The target is a bacterial ACT domain-containing protein. A nanobody is modelled against a site made mostly of its strands, with some loop residues.

Target sequence: MLCYIDINRIGGFFMRVEQISVLLRNEPGVLSKILGTISNGDINILGLTINETAAFGELRLIVNDTQKTRELLEKIDISHNIVKVIVVKLPDRPGELLKIASLLSDYDINIDYIYTLSSGRKFAFVVIKSWDMPATQEILLEKEIEIVSIEEILSN

Starting nanobody: QVQLQESGGGLVQAGGSLRLSCAASGTLSRFNSMGWYRQAPGKEREFVATITSSDLTAYADSVKGRFTISRDNAKNTVYLQMNSLKPEDTAVYYCAVANEFAVDNARLYDYWGQGTQVTVSS

Co-folded model of the target and the binder:
């Protein structure tokens, strides 16, 4: 047995990245108002996705300045919250996302959503939110899949 | 199939407080919207409050600042804390959940409870 100190177990939830989740009403111009507010605040959006299902949607953002973004959204009275997500660094080649999806499926873990951050490099950063985030983190670490911090995302 | 059961209703004097509970028979954390609606006699069912799977909340203007929706996924329960109650809050309160991101659109809610009566006396 390897003598292994599990630094990630000690760090616990510190291996998570903050995603801002924003409530969108089904009204013309709501998304552009939110994105415009963020842009005027000189905030870089590292990645986003939208889950739109009828009357409302959820905008999911990873940004370079979470605190400032929250302050700006509060000023325009936009409902938002922080969701802790896992971000992995994968080789930018075919089949890597399928490997993640298949792995979690083999452990009966439902994936809530997956989306990518920035492209055009040899690696992809992939956001994962599942119905069992502790189990997901444990499985990814066991399989030696690299989980990254926001600092690592910003330095690349 | 999910069954929802409301509790905590009753008779209360104006200015008083009640806490409603909605117990789900299944795993509550898998729904995108969980909410409360109410219906007074002779009126249409109206939106009260919603909480999403990301803990985003929305409230009807008539209850904002007085009511708070919350949930406890470990107990599969949604709560509605009702403070500063008024006679016009008198209604049957219904819990509802949706697979979709429903918020204030009642048509999108998949499962409904049977309701609990709240009566606010003057």
């Amino acid at each position: 047995m390897l003598c292994y100190i599990d630094i990630n177990r000690i760090g616990g939830f510190f291996m998570r990245v903050e995603q801002i989740s924003v409530l969108l009403r089904n009204e013309p111009g709501v998304l552009s108002k939110i994105l415009g507010t963020i842009s005027n605040g000189d905030i870089n959006i590292l990645g986003l996705t939208i889950n739109e299902t009828a009357a409302f949607g959820e905008l999911r953002l990873i940004v370079n300045d979470t605190q400032k973004t929250r302050e700006l959204l509060e000023k325009i009275d936009i409902s938002h919250n922080i969701v802790k997500v896992i971000v992995v660094k994968l080789p930018d080649r075919p089949g890597e996302l399928l490997k993640i999806a298949s792995l979690l499926s083999d452990y009966d873990i439902n994936i809530d959503y997956i989306y990518t951050l920035s492209s055009g490099r040899k690696f992809a950063f992939v956001v994962i939110k599942s119905w069992d985030m502790p189990a997901t983190q444990e499985i990814l670490l066991e399989k030696e899949i690299e989980i990254v911090s926001i600092e690592e995302i910003l330095s690349n | 199939q999910v069954q929802l059961q409301e509790s905590g209703g009753g008779l209360v004097q104006a200015g008083g407080s009640l806490r409603l509970s909605c117990a789900a028979s299944g795993t509550l954390s898998r729904f995108n919207s969980m909410g409360w609606y109410r219906q007074a006699p002779g009126k249409e069912r109206e939106f009260v409050a919603t909480i999403t799977s990301s803990d985003l909340t929305a409230y009807a203007d008539s209850v904002k600042g007085r009511f708070t929706i919350s949930r406890d996924n470990a107990k599969n329960t949604v709560y509605l804390q009702m403070n500063s109650l008024k006679p016009e809050d008198t209604a049957v309160y219904y819990c509802a959940v949706a697979n979709e991101f429903a918020v204030d659109n009642a048509r999108l809610y998949d499962y409904w409870g049977q309701g609990t009566q709240v009566t606010v006396s003057s």

Numbering runs sequentially along each chain, with no antibody scheme. The site mixes nonpolar target residues (L23, F56, W131) with polar and charged ones (S21, R25, E58, N81). All structures and outcomes here come from computer prediction, and none from an experiment. Each variant makes one or more swaps in the reference, the best nanobody so far, and is compared with it.

Problem: Binder F101, in CDR3, rests against target T53, G57 and E58, with a backbone hydrogen bond to T53. What does F101→L do?

Solution: Predicted affinity increases greatly, and this variant becomes the reference. Leucine keeps those contacts and adds target F56. Binder E100 now meets target T53 and binder V103 meets target L23, while binder D104 leaves target F56. The smaller side chain probably lets the loop settle more snugly.

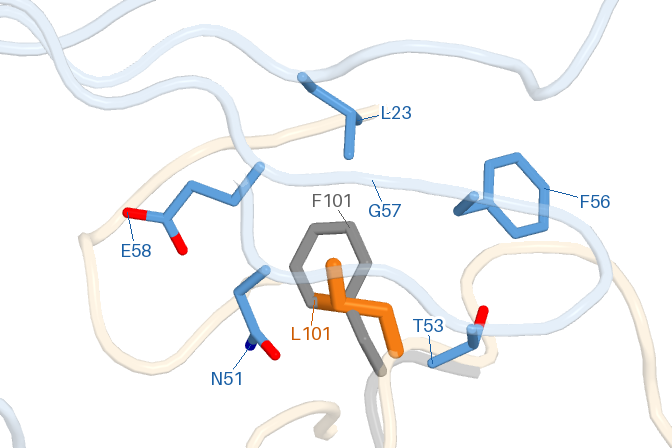
F101→L, with the old side chain gray, the new one orange, and target residues including T53, F56 and G57 blue. Each close-up shows one of several predicted models, with close polar atoms joined by dashes; a bond that most other predictions lack is treated as absent in the text.

Problem: Binder L101 lies against target T53, F56, G57 and E58, while binder L108 has no consistent partner. How does L101→D/L108→F fare?

Solution: It ranks far worse, and no reliable binding arrangement emerges. Burying a carboxylate near target E58 is a plausible cause, though the swaps cannot be separated.

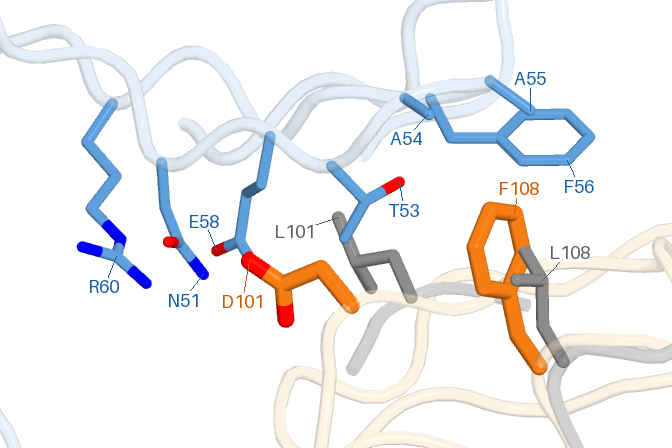
L101→D/L108→F laid onto the reference pose, near target T53, F56 and E58.

Problem: Binder V103 touches target L23 and F56. What follows from enlarging it and L108 with V103→F/L108→W?

Solution: A much weaker binder is expected. F103 adds target T53 and G57, W108 finds no lasting contact, and the nanobody shifts. Binder T57 loses its backbone hydrogen bond to target S79, and binder K64 approaches the like-charged target R25. The added bulk seems to gain local packing at the expense of the overall fit.

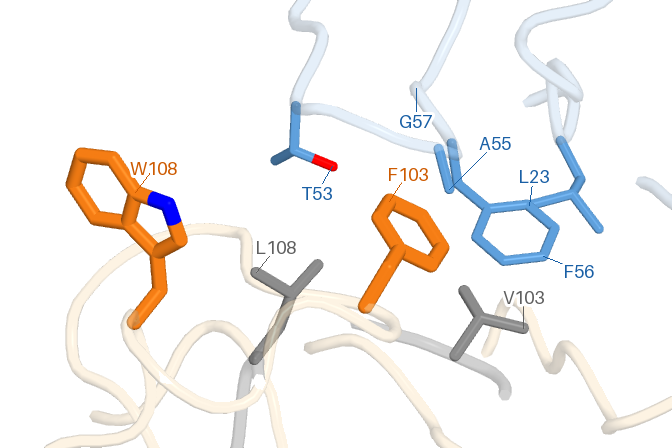
V103→F/L108→W beside target L23, T53, F56 and G57.

Problem: Binder S54, in CDR2, hydrogen-bonds to target E58 and has a backbone bond to target N81. Binder E100 leans on target T53. What about S54→D/E100→R?

Solution: The ranking is about level, so the reference stays. D54 keeps the backbone bond, forms salt bridges with target R60 and K129, and hydrogen-bonds to target S21 and Y113. However, it sits near the negative E58, R100 leaves target T53, and binder T57 loses its bond to target S79. Gains and losses may cancel.

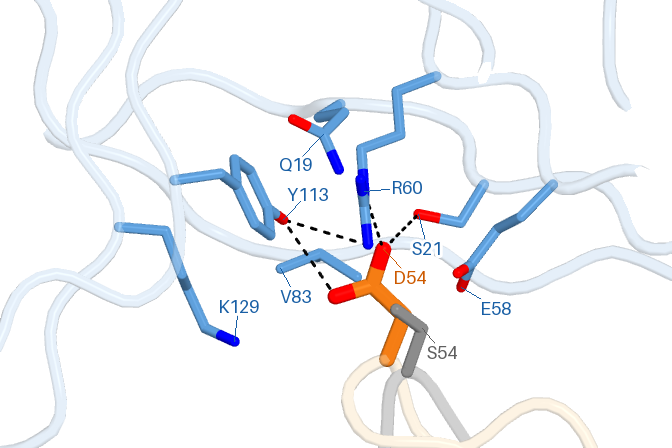
S54→D among target S21, E58, R60, Y113 and K129.

Problem: Binder R30, in CDR1, lies on target W131, and binder L101 sits by target F56 and G57. Does R30→K/L101→H help or hurt?

Solution: It is expected to hurt badly, and the nanobody's placement becomes uncertain. Polar histidine may suit the leucine's niche poorly, or lysine may cover the tryptophan less well than arginine's flat end.

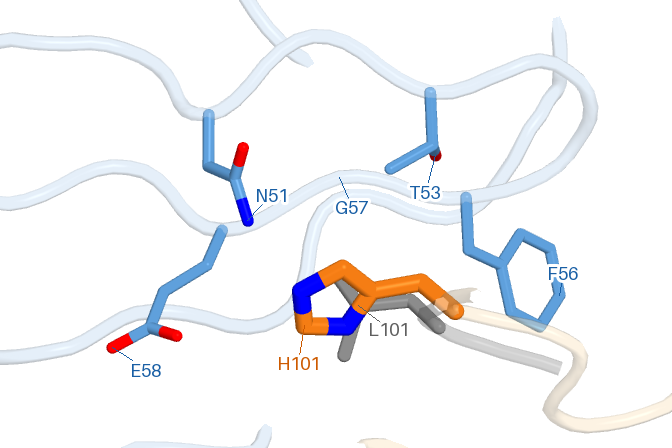
L101→H beside target T53, F56, G57 and E58.

Problem: Binder L56 nestles among target S21, V22, L23, E58, H80 and N81, and binder V103 meets target L23 and F56. Where does L56→F/V103→I rank?

Solution: Far worse, with no dependable pose. Both swaps keep nonpolar character but add volume, which suggests crowding at one position or both.

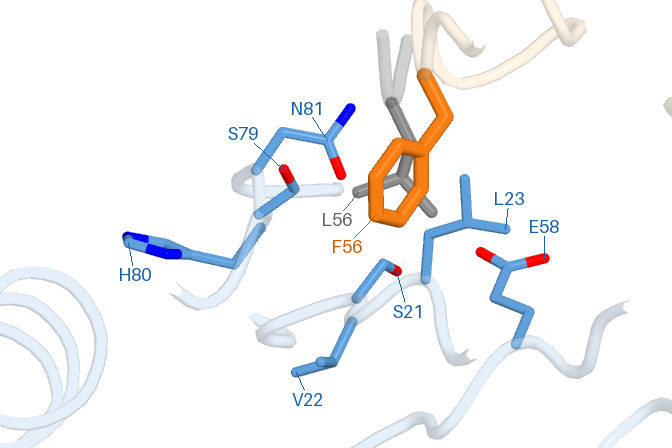
L56→F among target S21, L23, E58 and H80.

Problem: Binder D104 forms a salt bridge with target R25, whereas binder L108 lacks a steady contact. What is the effect of D104→V/L108→M?

Solution: Predicted affinity decreases sharply, and the complex cannot be modelled with confidence. Valine cannot pair with arginine's charge, a likely cost, although methionine may contribute.

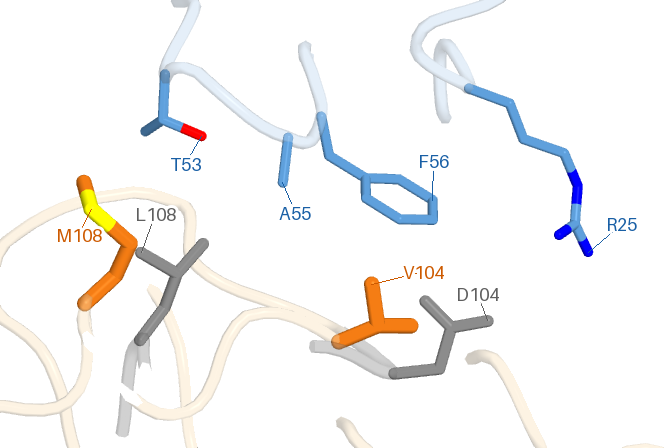
D104→V/L108→M near target R25, T53 and F56.

Problem: Binder A58 only grazes target L23. What does A58→L change?

Solution: Predicted affinity is essentially unchanged, and the swap is not kept. Leucine merely brushes target L23 and R25, while some packing elsewhere lapses. The position appears peripheral.

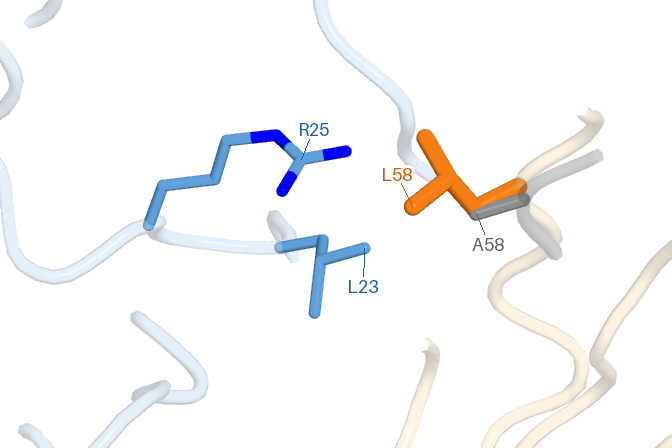
A58→L next to target L23 and R25.

Problem: Binder L56 sits between target L23, E58, H80 and their neighbours. How does L56→F do alone?

Solution: It ranks far worse and yields no trustworthy pose. This swap therefore suffices for a large predicted loss without V103→I. The rigid ring is probably too large for the space.

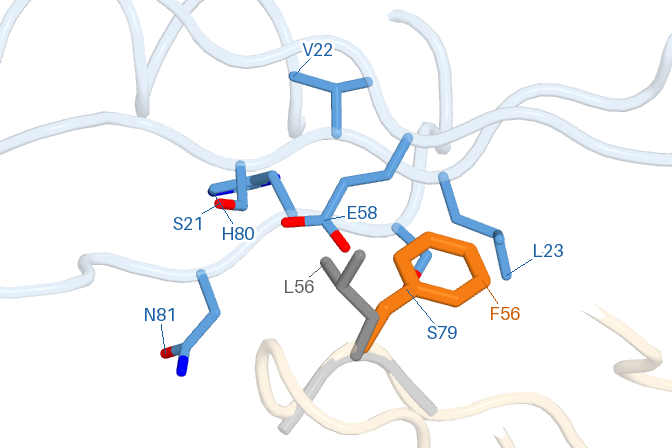
L56→F laid onto the reference pose, among target S21, L23, E58 and H80.

Problem: Next to that same leucine, binder T57 makes a backbone hydrogen bond to target S79. What happens with L56→K/T57→H?

Solution: The pair is expected to hurt greatly, leaving the binding geometry unresolved. Lysine might seem a partner for target E58, but burying its charge beside target V22 and L23 could cost more. Histidine's share is unknown.

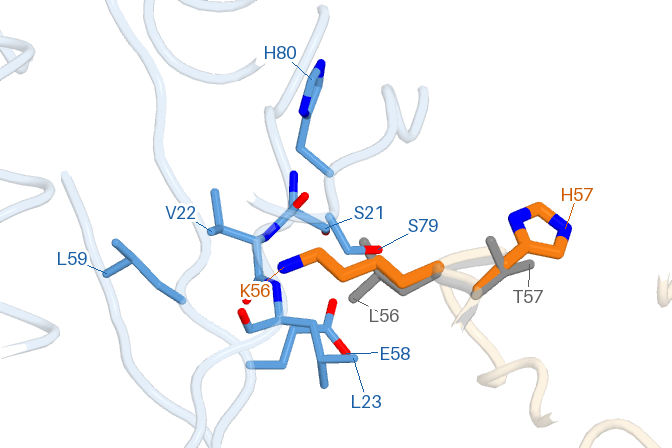
L56→K/T57→H laid onto the reference pose, near target L23, E58 and S79.

Problem: Binder V103 contacts target L23 and F56. Threonine has nearly valine's shape, so how does V103→T compare?

Solution: It is expected to be a far weaker binder, with no convincing placement. A hydroxyl replaces a methyl, and these nonpolar neighbours probably cannot make up for the water it must shed.

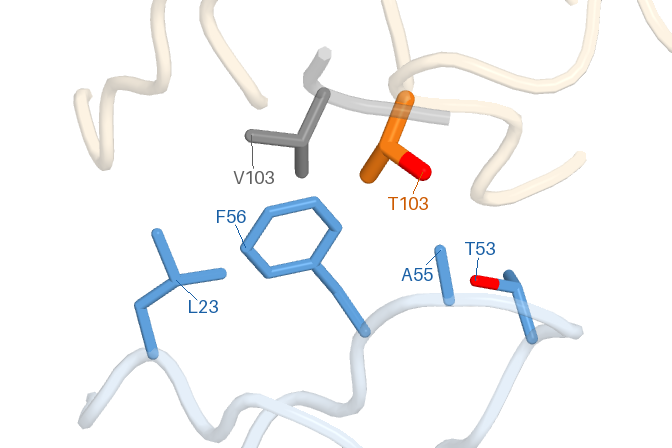
V103→T beside target L23 and F56.

Problem: Binder N32 has no regular target contact, and binder D55 just brushes target N81. What comes of N32→T/D55→G?

Solution: It ranks better, and both swaps join F101→L in the reference. Neither residue gains a partner, and some contacts lapse, including binder L101's backbone bond to target T53. The contacts do not explain the gain, though glycine might ease the CDR2 turn.

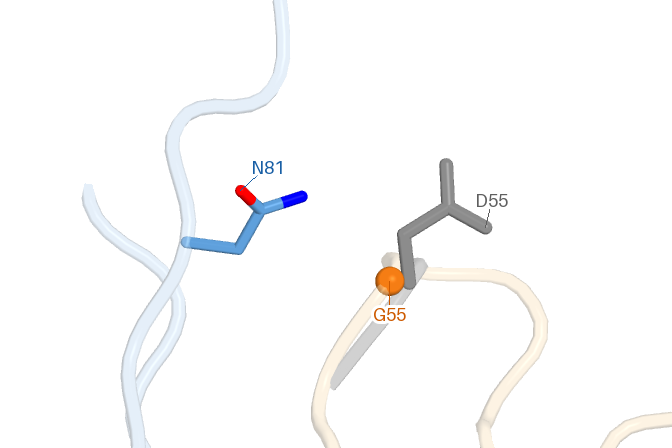
D55→G next to target N81.

Problem: Binder L28 makes no stable contact, while binder L56 now touches target S21, V22, L23, E58 and H80. How does L28→I/L56→I perform?

Solution: Predicted affinity increases, and both swaps are carried forward. I56 keeps those neighbours and adds target S79, while I28 still has no steady partner. Different branching at equal size may improve the fit at 56, but neither swap is tested alone.

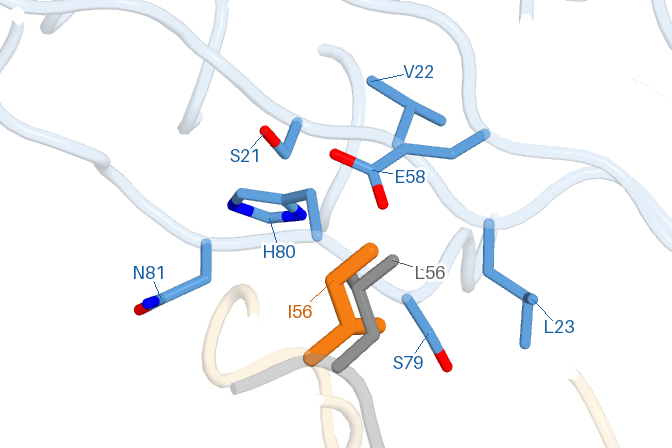
L56→I among target L23, E58, S79 and H80.

Problem: Binder I56 fills the space by target L23, S79 and H80, and binder L101 rests on target F56 and G57. What does I56→F/L101→F do?

Solution: The variant ranks far worse and cannot be placed reliably. This agrees with the single swaps, where phenylalanine trails leucine at each position, presumably through bulk.

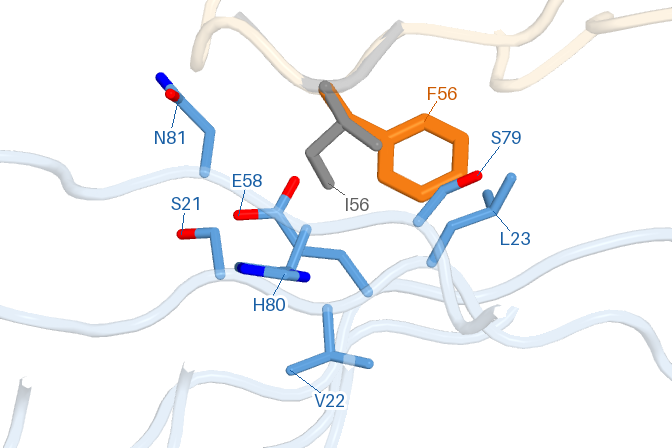
I56→F laid onto the reference pose, among target L23, E58, S79 and H80.

Problem: Binder S54 still bonds to target E58 and N81, and binder E100 now only skims target T53. Where does S54→V/E100→D land?

Solution: Much weaker binding is predicted, without a clear pose. Valine has no hydroxyl to offer target E58 and adds nonpolar bulk to a polar spot, a possible cause, though D100 may also matter.

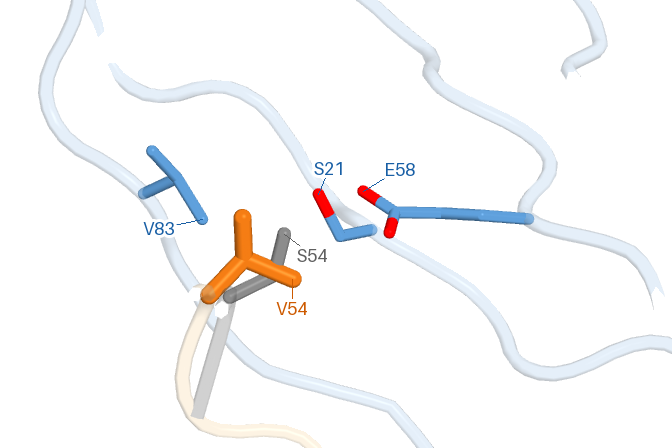
S54→V laid onto the reference pose, near target S21, E58 and V83.

Problem: Binder D104 remains paired with target R25. What is expected of D104→I?

Solution: Predicted affinity decreases steeply, and no credible complex forms. With only one swap involved, this supports the inference that the salt bridge is an anchor.

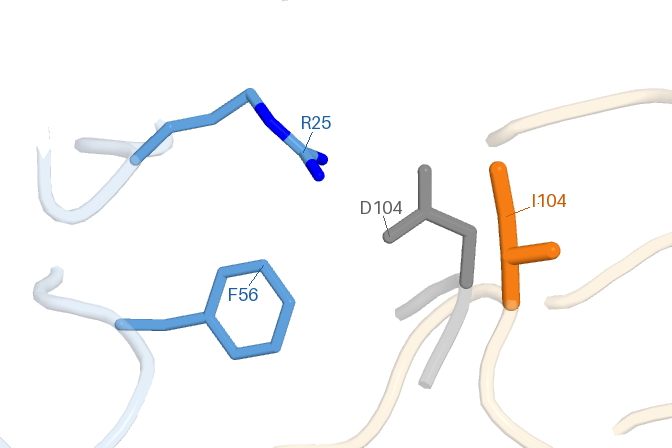
D104→I beside target R25 and F56.

Problem: Binder S54 and I56 both touch target E58, and I56 also meets target V22 and L23. How does S54→K/I56→S fare?

Solution: It is expected to hurt severely, and the pose is uncertain. Serine probably leaves isoleucine's space underfilled, while lysine could meet repulsion from target R60 despite the nearby E58.

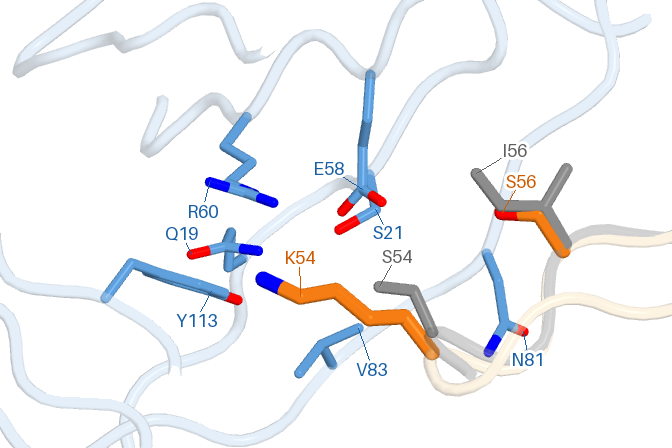
S54→K/I56→S laid onto the reference pose, near target S21, E58 and R60.

Problem: Binder S54 has a side-chain bond to target E58 and a backbone bond to target N81. What does S54→G do?

Solution: It ranks worse, though less drastically than the variants with valine or lysine here. The backbone bond survives and the bond to E58 disappears, suggesting that the hydroxyl makes its own contribution.

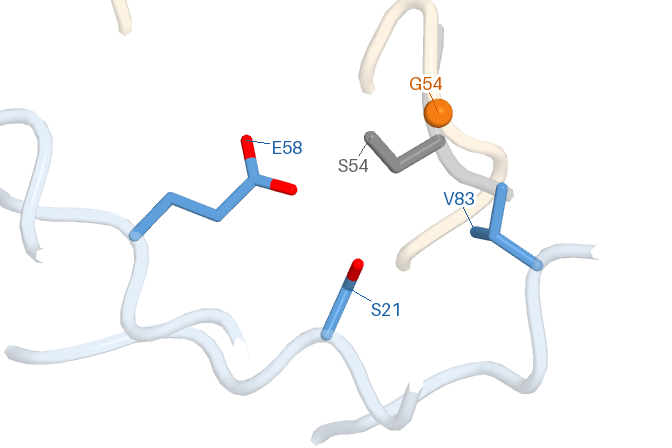
S54→G near target S21, E58 and V83.

The best design overall carries L28→I/N32→T/D55→G/L56→I/F101→L. It ranks far better than the start, and its interface is predicted with confidence.

Final sequence: QVQLQESGGGLVQAGGSLRLSCAASGTISRFTSMGWYRQAPGKEREFVATITSSGITAYADSVKGRFTISRDNAKNTVYLQMNSLKPEDTAVYYCAVANELAVDNARLYDYWGQGTQVTVSS

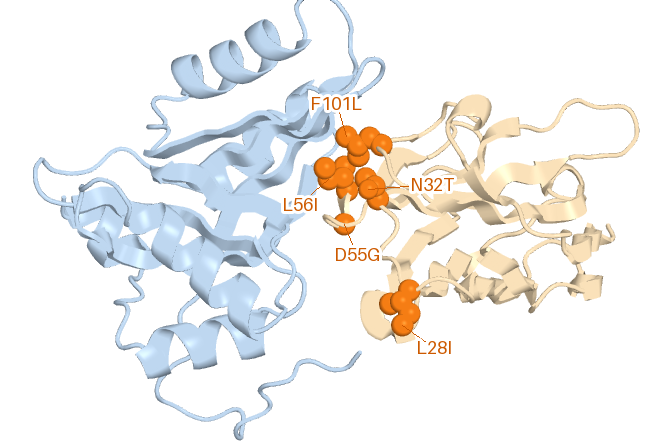
The final complex, with the target pale blue, the binder pale orange, and side chains that differ from the start as orange spheres.

Against this target, the predictions favor medium-sized aliphatic side chains at three binder positions: isoleucine or leucine at 56 against the strands around target L23 and H80, leucine at 101 on target F56 and G57, and valine at 103 on target L23 and F56. Variants with aromatic, polar or charged replacements there rank far worse, although many carry a second swap.

Around this core, they favor binder D104 paired with target R25 and a small hydrogen-bonding residue at 54, such as serine, beside target E58. Nonpolar replacements at either are best avoided. The final model also places binder R30 on target W131 and binder L108 on target F56, and keeps binder T57's backbone bond to target S79. Binder T32 and G55 are favored as a pair despite hardly meeting the target, so contacts alone are an incomplete guide to predicted affinity.